Researcher: The target is a low molecular weight protein arginine phosphatase from Candidatus Methanollivieraceae: MPKSNHKKYKSILIVCSANTCRSPMAEAMLKKMIPDGIEIRSAGVSSIARNGGLMSLDARLALDDDEFYDEFFENFRTTSLRWHRDLIEQSDLILSMTREQKDKVLEFEEAKEKEVFTLKEFVRDDGSYKSSIFEDDISDPFGEDDSSYLRCREEIERCLKKVMEDVT

The starting binder is a nanobody, numbered sequentially along its chain: EVKLVESGGGLVQPGGSLRLSCAASGSTSSIDLMGWYRQTPGKQRDLVADILRDGETEYGDSVKGRFTISRDNTKNTVYLQMNSLKPEDTAVYYCYGVSSSFKEYWGQGTQVTVSS

Computed backbone of the complex, before any changes:
Amino acid sequence: MPKSNHKKYKSILIVCSANTCRSPMAEAMLKKMIPDGIEIRSAGVSSIARNGGLMSLDARLALDDDEFYDEFFENFRTTSLRWHRDLIEQSDLILSMTREQKDKVLEFEEAKEKEVFTLKEFVRDDGSYKSSIFEDDISDPFGEDDSSYLRCREEIERCLKKVMEDVT
Amino acid sequence: EVKLVESGGGLVQPGGSLRLSCAASGSTSSIDLMGWYRQTPGKQRDLVADILRDGETEYGDSVKGRFTISRDNTKNTVYLQMNSLKPEDTAVYYCYGVSSSFKEYWGQGTQVTVSS
Repeated sequence: MPKSNHKKYKSILIVCSANTCRSPMAEAMLKKMIPDGIEIRSAGVSSIARNGGLMSLDARLALDDDEFYDEFFENFRTTSLRWHRDLIEQSDLILSMTREQKDKVLEFEEAKEKEVFTLKEFVRDDGSYKSSIFEDDISDPFGEDDSSYLRCREEIERCLKKVMEDVT
Repeated sequence: EVKLVESGGGLVQPGGSLRLSCAASGSTSSIDLMGWYRQTPGKQRDLVADILRDGETEYGDSVKGRFTISRDNTKNTVYLQMNSLKPEDTAVYYCYGVSSSFKEYWGQGTQVTVSS
């Protein structure tokens, strides 16, 4: 398929619950895949999401052992979407980890005319099926073992490779 | 299972002060986050301030330095001290709480009017 007509996005916001695990991993991986031309950020949409917190160490350890991810981890601080609705307004595309998070984003007035999808929904090749809401979710690995974090990372990474193809 | 009751709203002149209270009753040992939203007619609710059980606070930029949130865990009550009030602070103020199981609770609201 020729790529000449893909929509160009200038800014992508990746959303999860607390912005400590899934969305920081996704932000880091996508920034590495798309090093310039698109602003890539993440935030948490839960009422308990905090500003200025740290990325989960378990989430960092699920990423490759390299200097890019070390620098990302060192500098990353969480952002609460409840406090920063301007992030919604500044973004062309908003990708959540779950349908519940997508629905929470859509409650903001700033999101009314925005493109908001779950990550899996955005990259789905087969539009003939609408799966159950659980098939569109990337599960929270929080509080689980290291293998759960690795599976979460791998699932996100598969989706992000498709995102990169679609937006570049 | 948790009920939130606000008090302390009213009419005040610009530059004045008010103190809002919100008492939680029911299964209150599970309430980790408490805070305040405000809303003017025709607009979405704005987050004003919140506070964790351990005392960590956050404030909206428009109220920093003027408002102080505090919490008495023995009374399960959150307070909002509002100083240097401006007409822009006129709104219905809603108490909210979030349990350790992430269930959200809302009060009925209390009117604050700052007349100029």

Where do they meet?

Modeller: The site combines the target's loop from Ser46 to Asn51 with its helical residues Arg82, Trp83, Arg85, Lys104, Glu109 and Glu110. The nanobody's framework lies against the helices, CDR2 meets the target's Arg50, Asn51, Arg82 and Trp83, and CDR3 reaches its Ser47, Ile48, Arg82 and Lys104. All the structures and binding effects here are computed, not measured.

Researcher: The first round puts threonine in place of the binder's Asp54. Is the variant predicted to bind more tightly than the start?

Modeller: No, about as tightly. Neither side chain at this CDR2 position holds a steady contact with the target, so the lost charge seems to matter little. Asp54 stays.

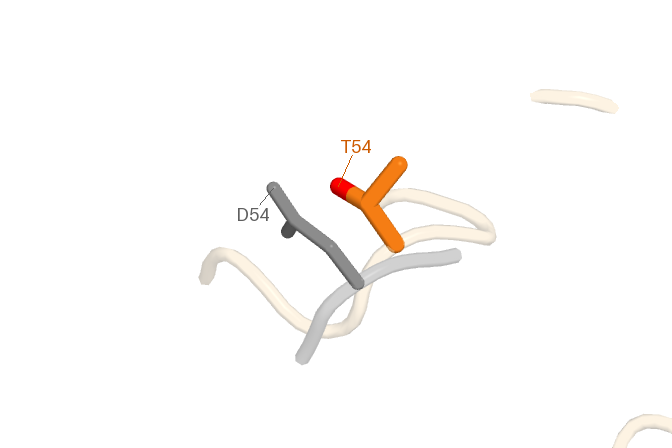
Threonine in place of Asp54, with no target residue close enough to draw; close-ups show old side chains in gray, new ones in orange and target residues in blue. Each close-up shows one of several predicted models, with close polar atoms joined by dashes; a bond that most other predictions lack is treated as absent in the text.

Researcher: Take asparagine in place of Glu56 together with serine in place of Thr57, both in CDR2. Better, worse or a tie?

Modeller: Better, by prediction. Glu56 only grazes the target's Arg50, whereas Asn56 hydrogen-bonds to it, and position 57 stays at the fringe of that arginine. The binder's Val98 also gains packing against the target's Ser47. The mutations arrive together, so neither can claim the credit. Both carry forward.

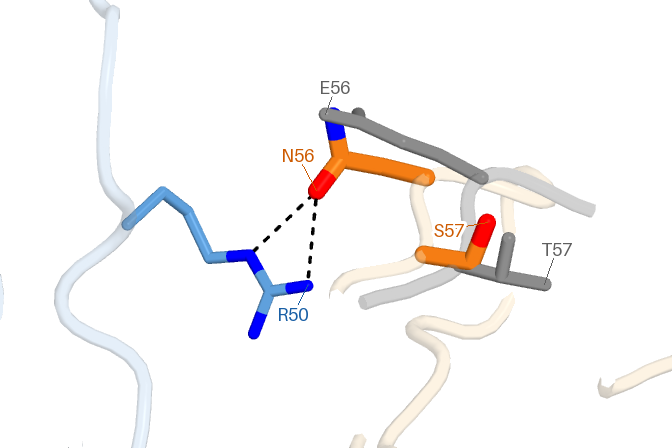
Asparagine in place of Glu56 and serine in place of Thr57, with the target's Arg50.

Researcher: Should I prioritize leucine in place of Phe102 in CDR3?

Modeller: Yes, predicted binding rises. Both side chains pack against the target's Ile48, so an aromatic ring is unnecessary there. The binder's Tyr96 gains a hydrogen bond to the target's Ser47, and its Glu104 regains a salt bridge to the target's Lys104 seen in the starting design. The smaller leucine may let CDR3 settle more comfortably. Leu102 joins the best design so far.

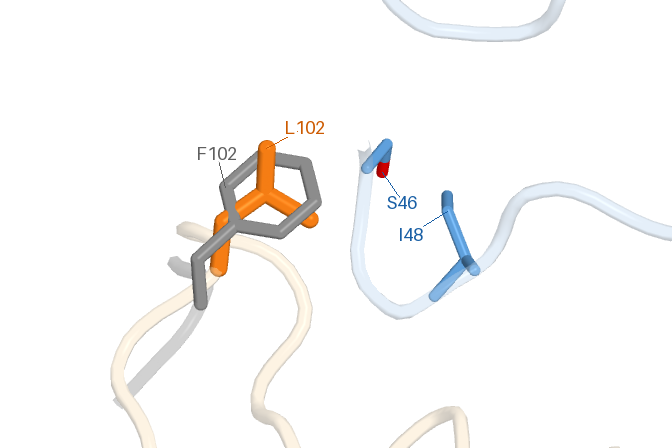
Leucine in place of Phe102, with the target's Ser46 and Ile48.

Researcher: Does glycine in place of Tyr96 in CDR3 cost affinity?

Modeller: Yes, the predicted loss is large. Tyr96 hydrogen-bonds to the target's Ser47, and with glycine the complex has no reliable pose. Removing the whole side chain could leave a cavity and loosen the base of CDR3, so the hydrogen bond may be only part of the explanation. Tyr96 stays.

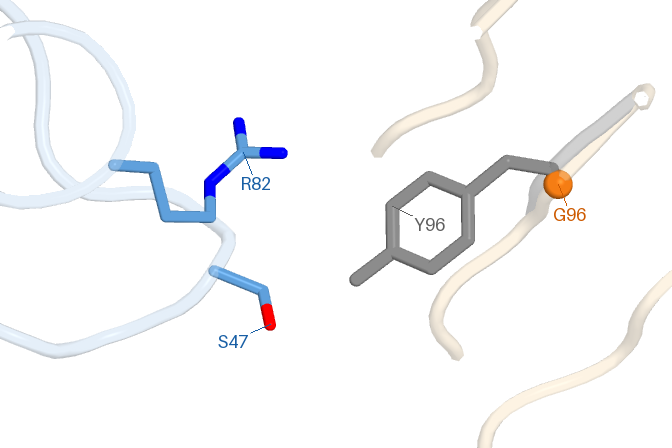
Glycine in place of Tyr96, laid onto the earlier design's pose, with the target's Ser47 and Arg82.

Researcher: A quick check on glutamate back in place of Asn56: gain, loss or wash?

Modeller: A predicted wash. The hydrogen bond to the target's Arg50 gives way to a glancing contact. That suggests this bond alone does not explain the earlier paired improvement. The best design so far keeps Asn56.

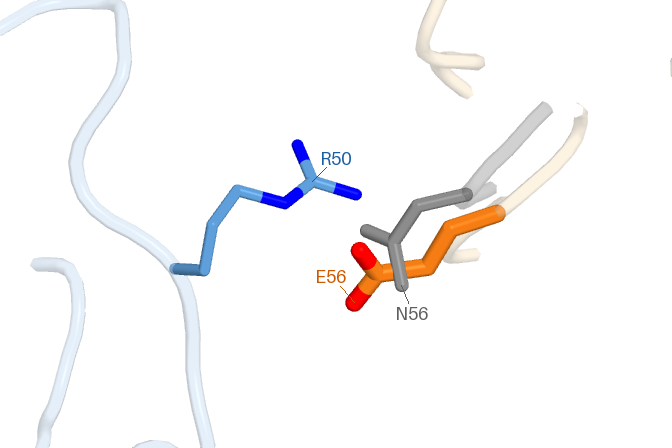
Glutamate in place of Asn56, with the target's Arg50.

Researcher: With glutamine in place of Asp50 in CDR2, is binding expected to be tighter?

Modeller: No, far weaker. Asp50 forms salt bridges with the target's Arg50 and Arg82 and packs against its Trp83, while the glutamine variant cannot be placed with confidence. Glutamine is longer and neutral, so it probably fails to replace a compact negative charge between two arginines. Asp50 stays.

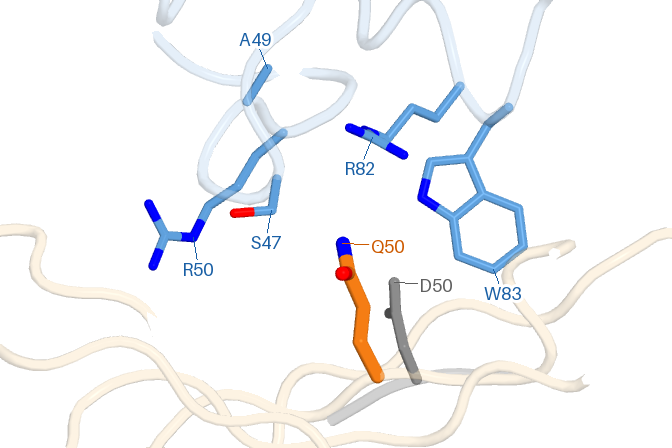
Glutamine in place of Asp50, with the target's Ser47, Ala49, Arg50, Arg82 and Trp83.

Researcher: How would you rate glutamate in place of Asp32 in CDR1?

Modeller: Better, in the prediction. Neither residue touches the target steadily, although the binder's Asp50 gains a hydrogen bond to the target's Trp83. The effect may be indirect, as the contacts at position 32 don't explain it. Glu32 carries forward.

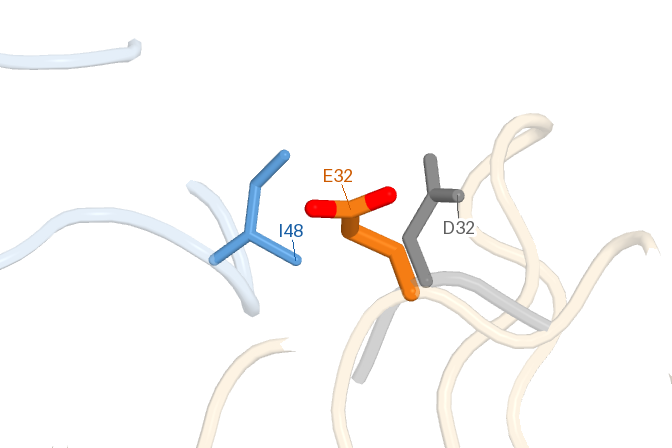
Glutamate in place of Asp32, with the target's Ile48.

Researcher: Is valine in place of Asp50, combined with histidine in place of Glu58, worth prioritizing?

Modeller: No, predicted binding falls sharply. Asp50 bridges the target's two arginines, while Glu58, also in CDR2, forms a salt bridge with the target's Arg50 and hydrogen-bonds to its Trp83 and to both the side chain and backbone of its Asn51. No dependable pose remains. Losing two acids against this positive patch is a plausible cause, though their shares cannot be separated. Both acids stay.

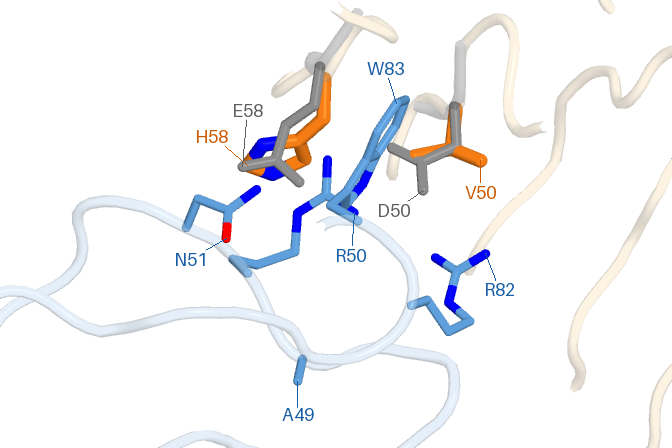
Valine in place of Asp50 and histidine in place of Glu58, laid onto the earlier design's pose, with the target's Ala49, Arg50, Asn51, Arg82 and Trp83.

Researcher: Does the binder lose affinity with isoleucine in place of Ser57?

Modeller: No, predicted affinity is preserved. Like serine, isoleucine only brushes the target's Arg50, so its extra hydrophobic surface apparently finds little to cover. The binder's Glu58 loses its hydrogen bond to the target's Trp83 without evident cost. Ser57 stays.

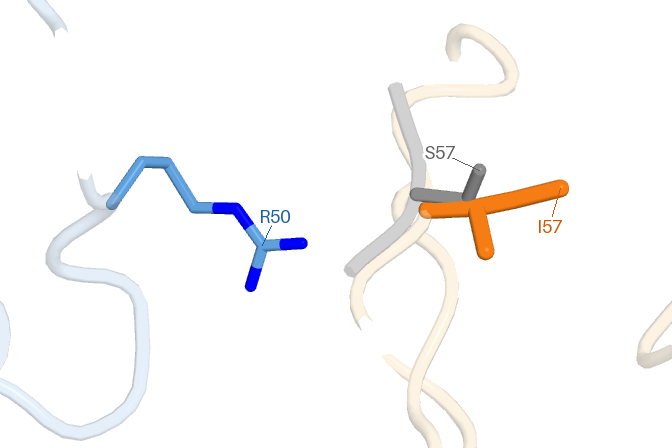
Isoleucine in place of Ser57, with the target's Arg50.

Researcher: Is isoleucine in place of Leu102 a gain, a loss or a wash?

Modeller: A wash, as modelled. Both isomers pack against the target's Ile48, which suggests that this hydrophobic contact tolerates either branching pattern. The best design so far keeps Leu102.

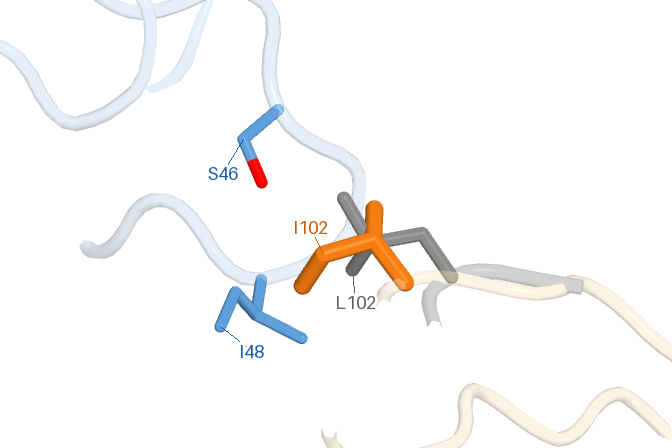
Isoleucine in place of Leu102, with the target's Ser46 and Ile48.

Researcher: Does tyrosine in place of Asp50 tighten predicted binding?

Modeller: No, it weakens it greatly. Aspartate pairs with the target's Arg50 and Arg82 and hydrogen-bonds to its Trp83, whereas tyrosine yields no trustworthy pose. An aromatic ring can stack on arginine, but here it removes the charge and probably crowds the site. Like the glutamine result, this points to a need for a small acid, and Asp50 stays.

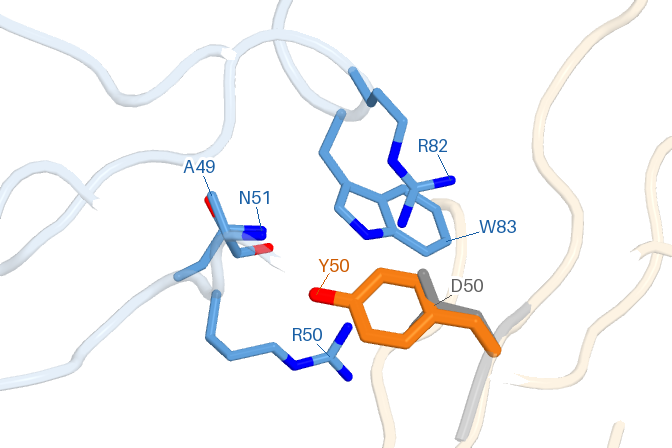
Tyrosine in place of Asp50, laid onto the earlier design's pose, with the target's Ala49, Arg50, Asn51, Arg82 and Trp83.

Researcher: Would you call tryptophan in place of Glu58 better, worse or a tie?

Modeller: Far worse, by prediction. Glu58 ties together the target's Arg50, Asn51 and Trp83, and this single mutation leaves the binding pose uncertain. A bulky, neutral indole cannot form the salt bridge or accept hydrogen bonds as a carboxylate does, which likely explains the drop. Glu58 stays.

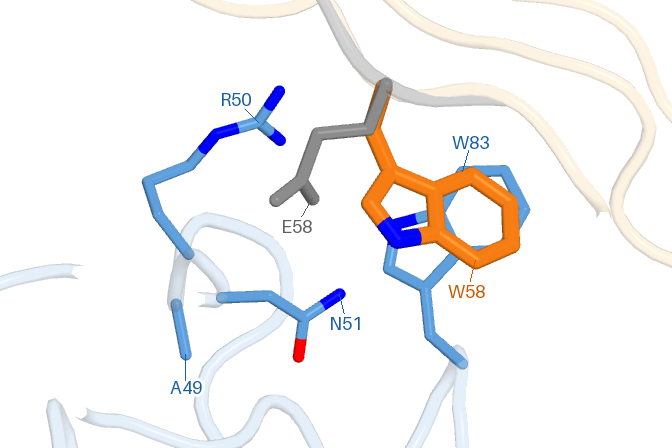
Tryptophan in place of Glu58, laid onto the earlier design's pose, with the target's Ala49, Arg50, Asn51 and Trp83.

Researcher: Should glycine in place of Ser57 be a priority?

Modeller: There is no particular reason, as predicted binding is about the same. Position 57 still just skims the target's Arg50, so its side chain seems dispensable. The hydrogen bond from the binder's Asp50 to the target's Trp83 disappears, suggesting that it is dispensable too. Ser57 stays.

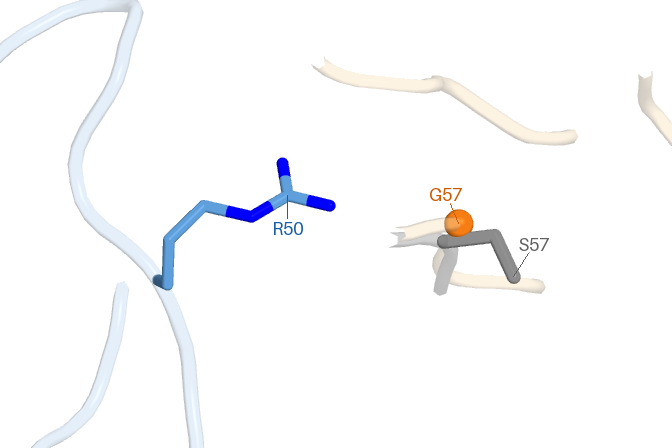
Glycine in place of Ser57, with the target's Arg50.

Researcher: Is affinity lost with tryptophan in place of Asn56?

Modeller: No, it is expected to hold. Tryptophan trades the hydrogen bond to the target's Arg50 for packing against its Arg50, Gly52 and Gly53. The binder's Leu33 shifts from the target's Ile48 to its Ser47, and the binder's Leu52 picks up Ile48. Meanwhile, the framework's Gln44 loses a hydrogen bond to the target's Glu110, and its Asp46 a salt bridge to the target's Arg85. Gains and losses may cancel. Asn56 stays.

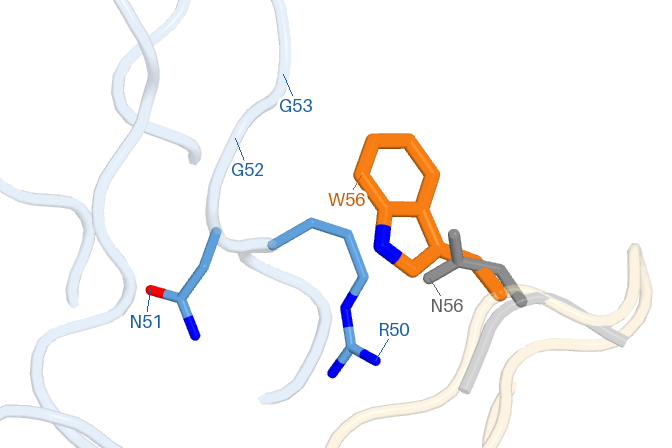
Tryptophan in place of Asn56, with the target's Arg50, Asn51, Gly52 and Gly53.

Researcher: And aspartate in place of Ser57: gain, loss or wash?

Modeller: The prediction is a wash. Aspartate remains at the edge of the target's Arg50 and forms no salt bridge, so being near an arginine seems insufficient. The binder's Asp50 again loses its hydrogen bond to the target's Trp83. Ser57 stays.

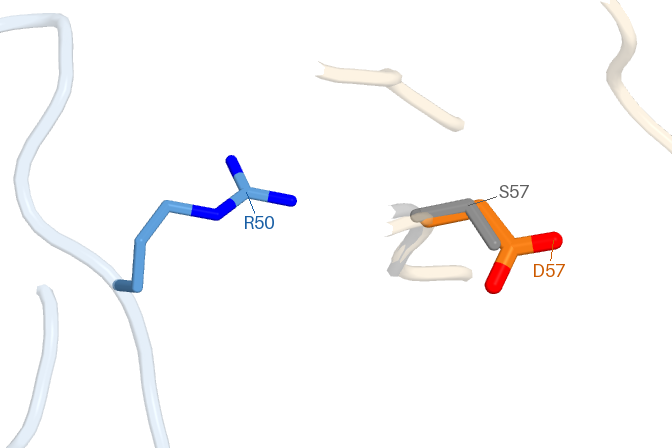
Aspartate in place of Ser57, with the target's Arg50.

Researcher: Which design comes out best overall?

Modeller: The one carrying Glu32, Asn56, Ser57 and Leu102. It is predicted to bind far better than the start, with a confidently modelled interface: EVKLVESGGGLVQPGGSLRLSCAASGSTSSIELMGWYRQTPGKQRDLVADILRDGNSEYGDSVKGRFTISRDNTKNTVYLQMNSLKPEDTAVYYCYGVSSSLKEYWGQGTQVTVSS

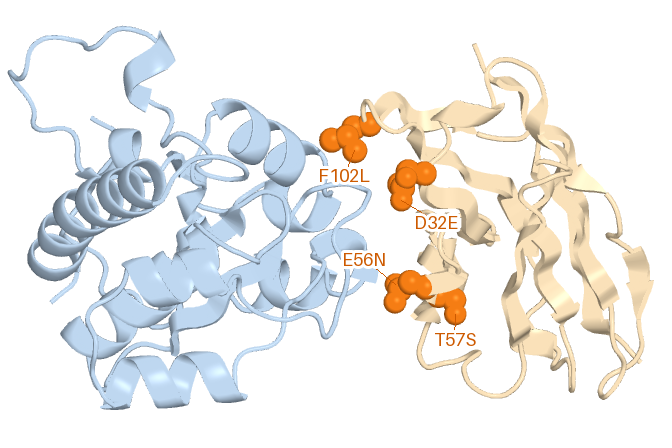
The whole final complex, with the target in pale blue, the binder in pale orange and side chains that differ from the start as orange spheres.

Researcher: So what does this target want from a binder?

Modeller: Above all, the predictions favor two acids in CDR2: Asp50 between the target's Arg50 and Arg82, and Glu58 against its Arg50, Asn51 and Trp83. They also favor keeping Tyr96, although it has no steady target contact in the final model and may partly serve as structural support. At binder position 102, leucine or isoleucine suits the target's Ile48, and leucine does better than phenylalanine. Glutamate is preferred to aspartate at 32, for unclear reasons.

The framework adds modelled contacts that no mutation tests directly: Tyr37 and Leu47 meet the target's Arg82, while Gln44, Arg45 and Asp46 engage its Arg85. Binder positions 54, 56 and 57 look tolerant, with no single mutation there bringing a gain. What the predictions argue against is stripping position 96 down to glycine, or replacing the acids at 50 and 58 with neutral or bulky side chains.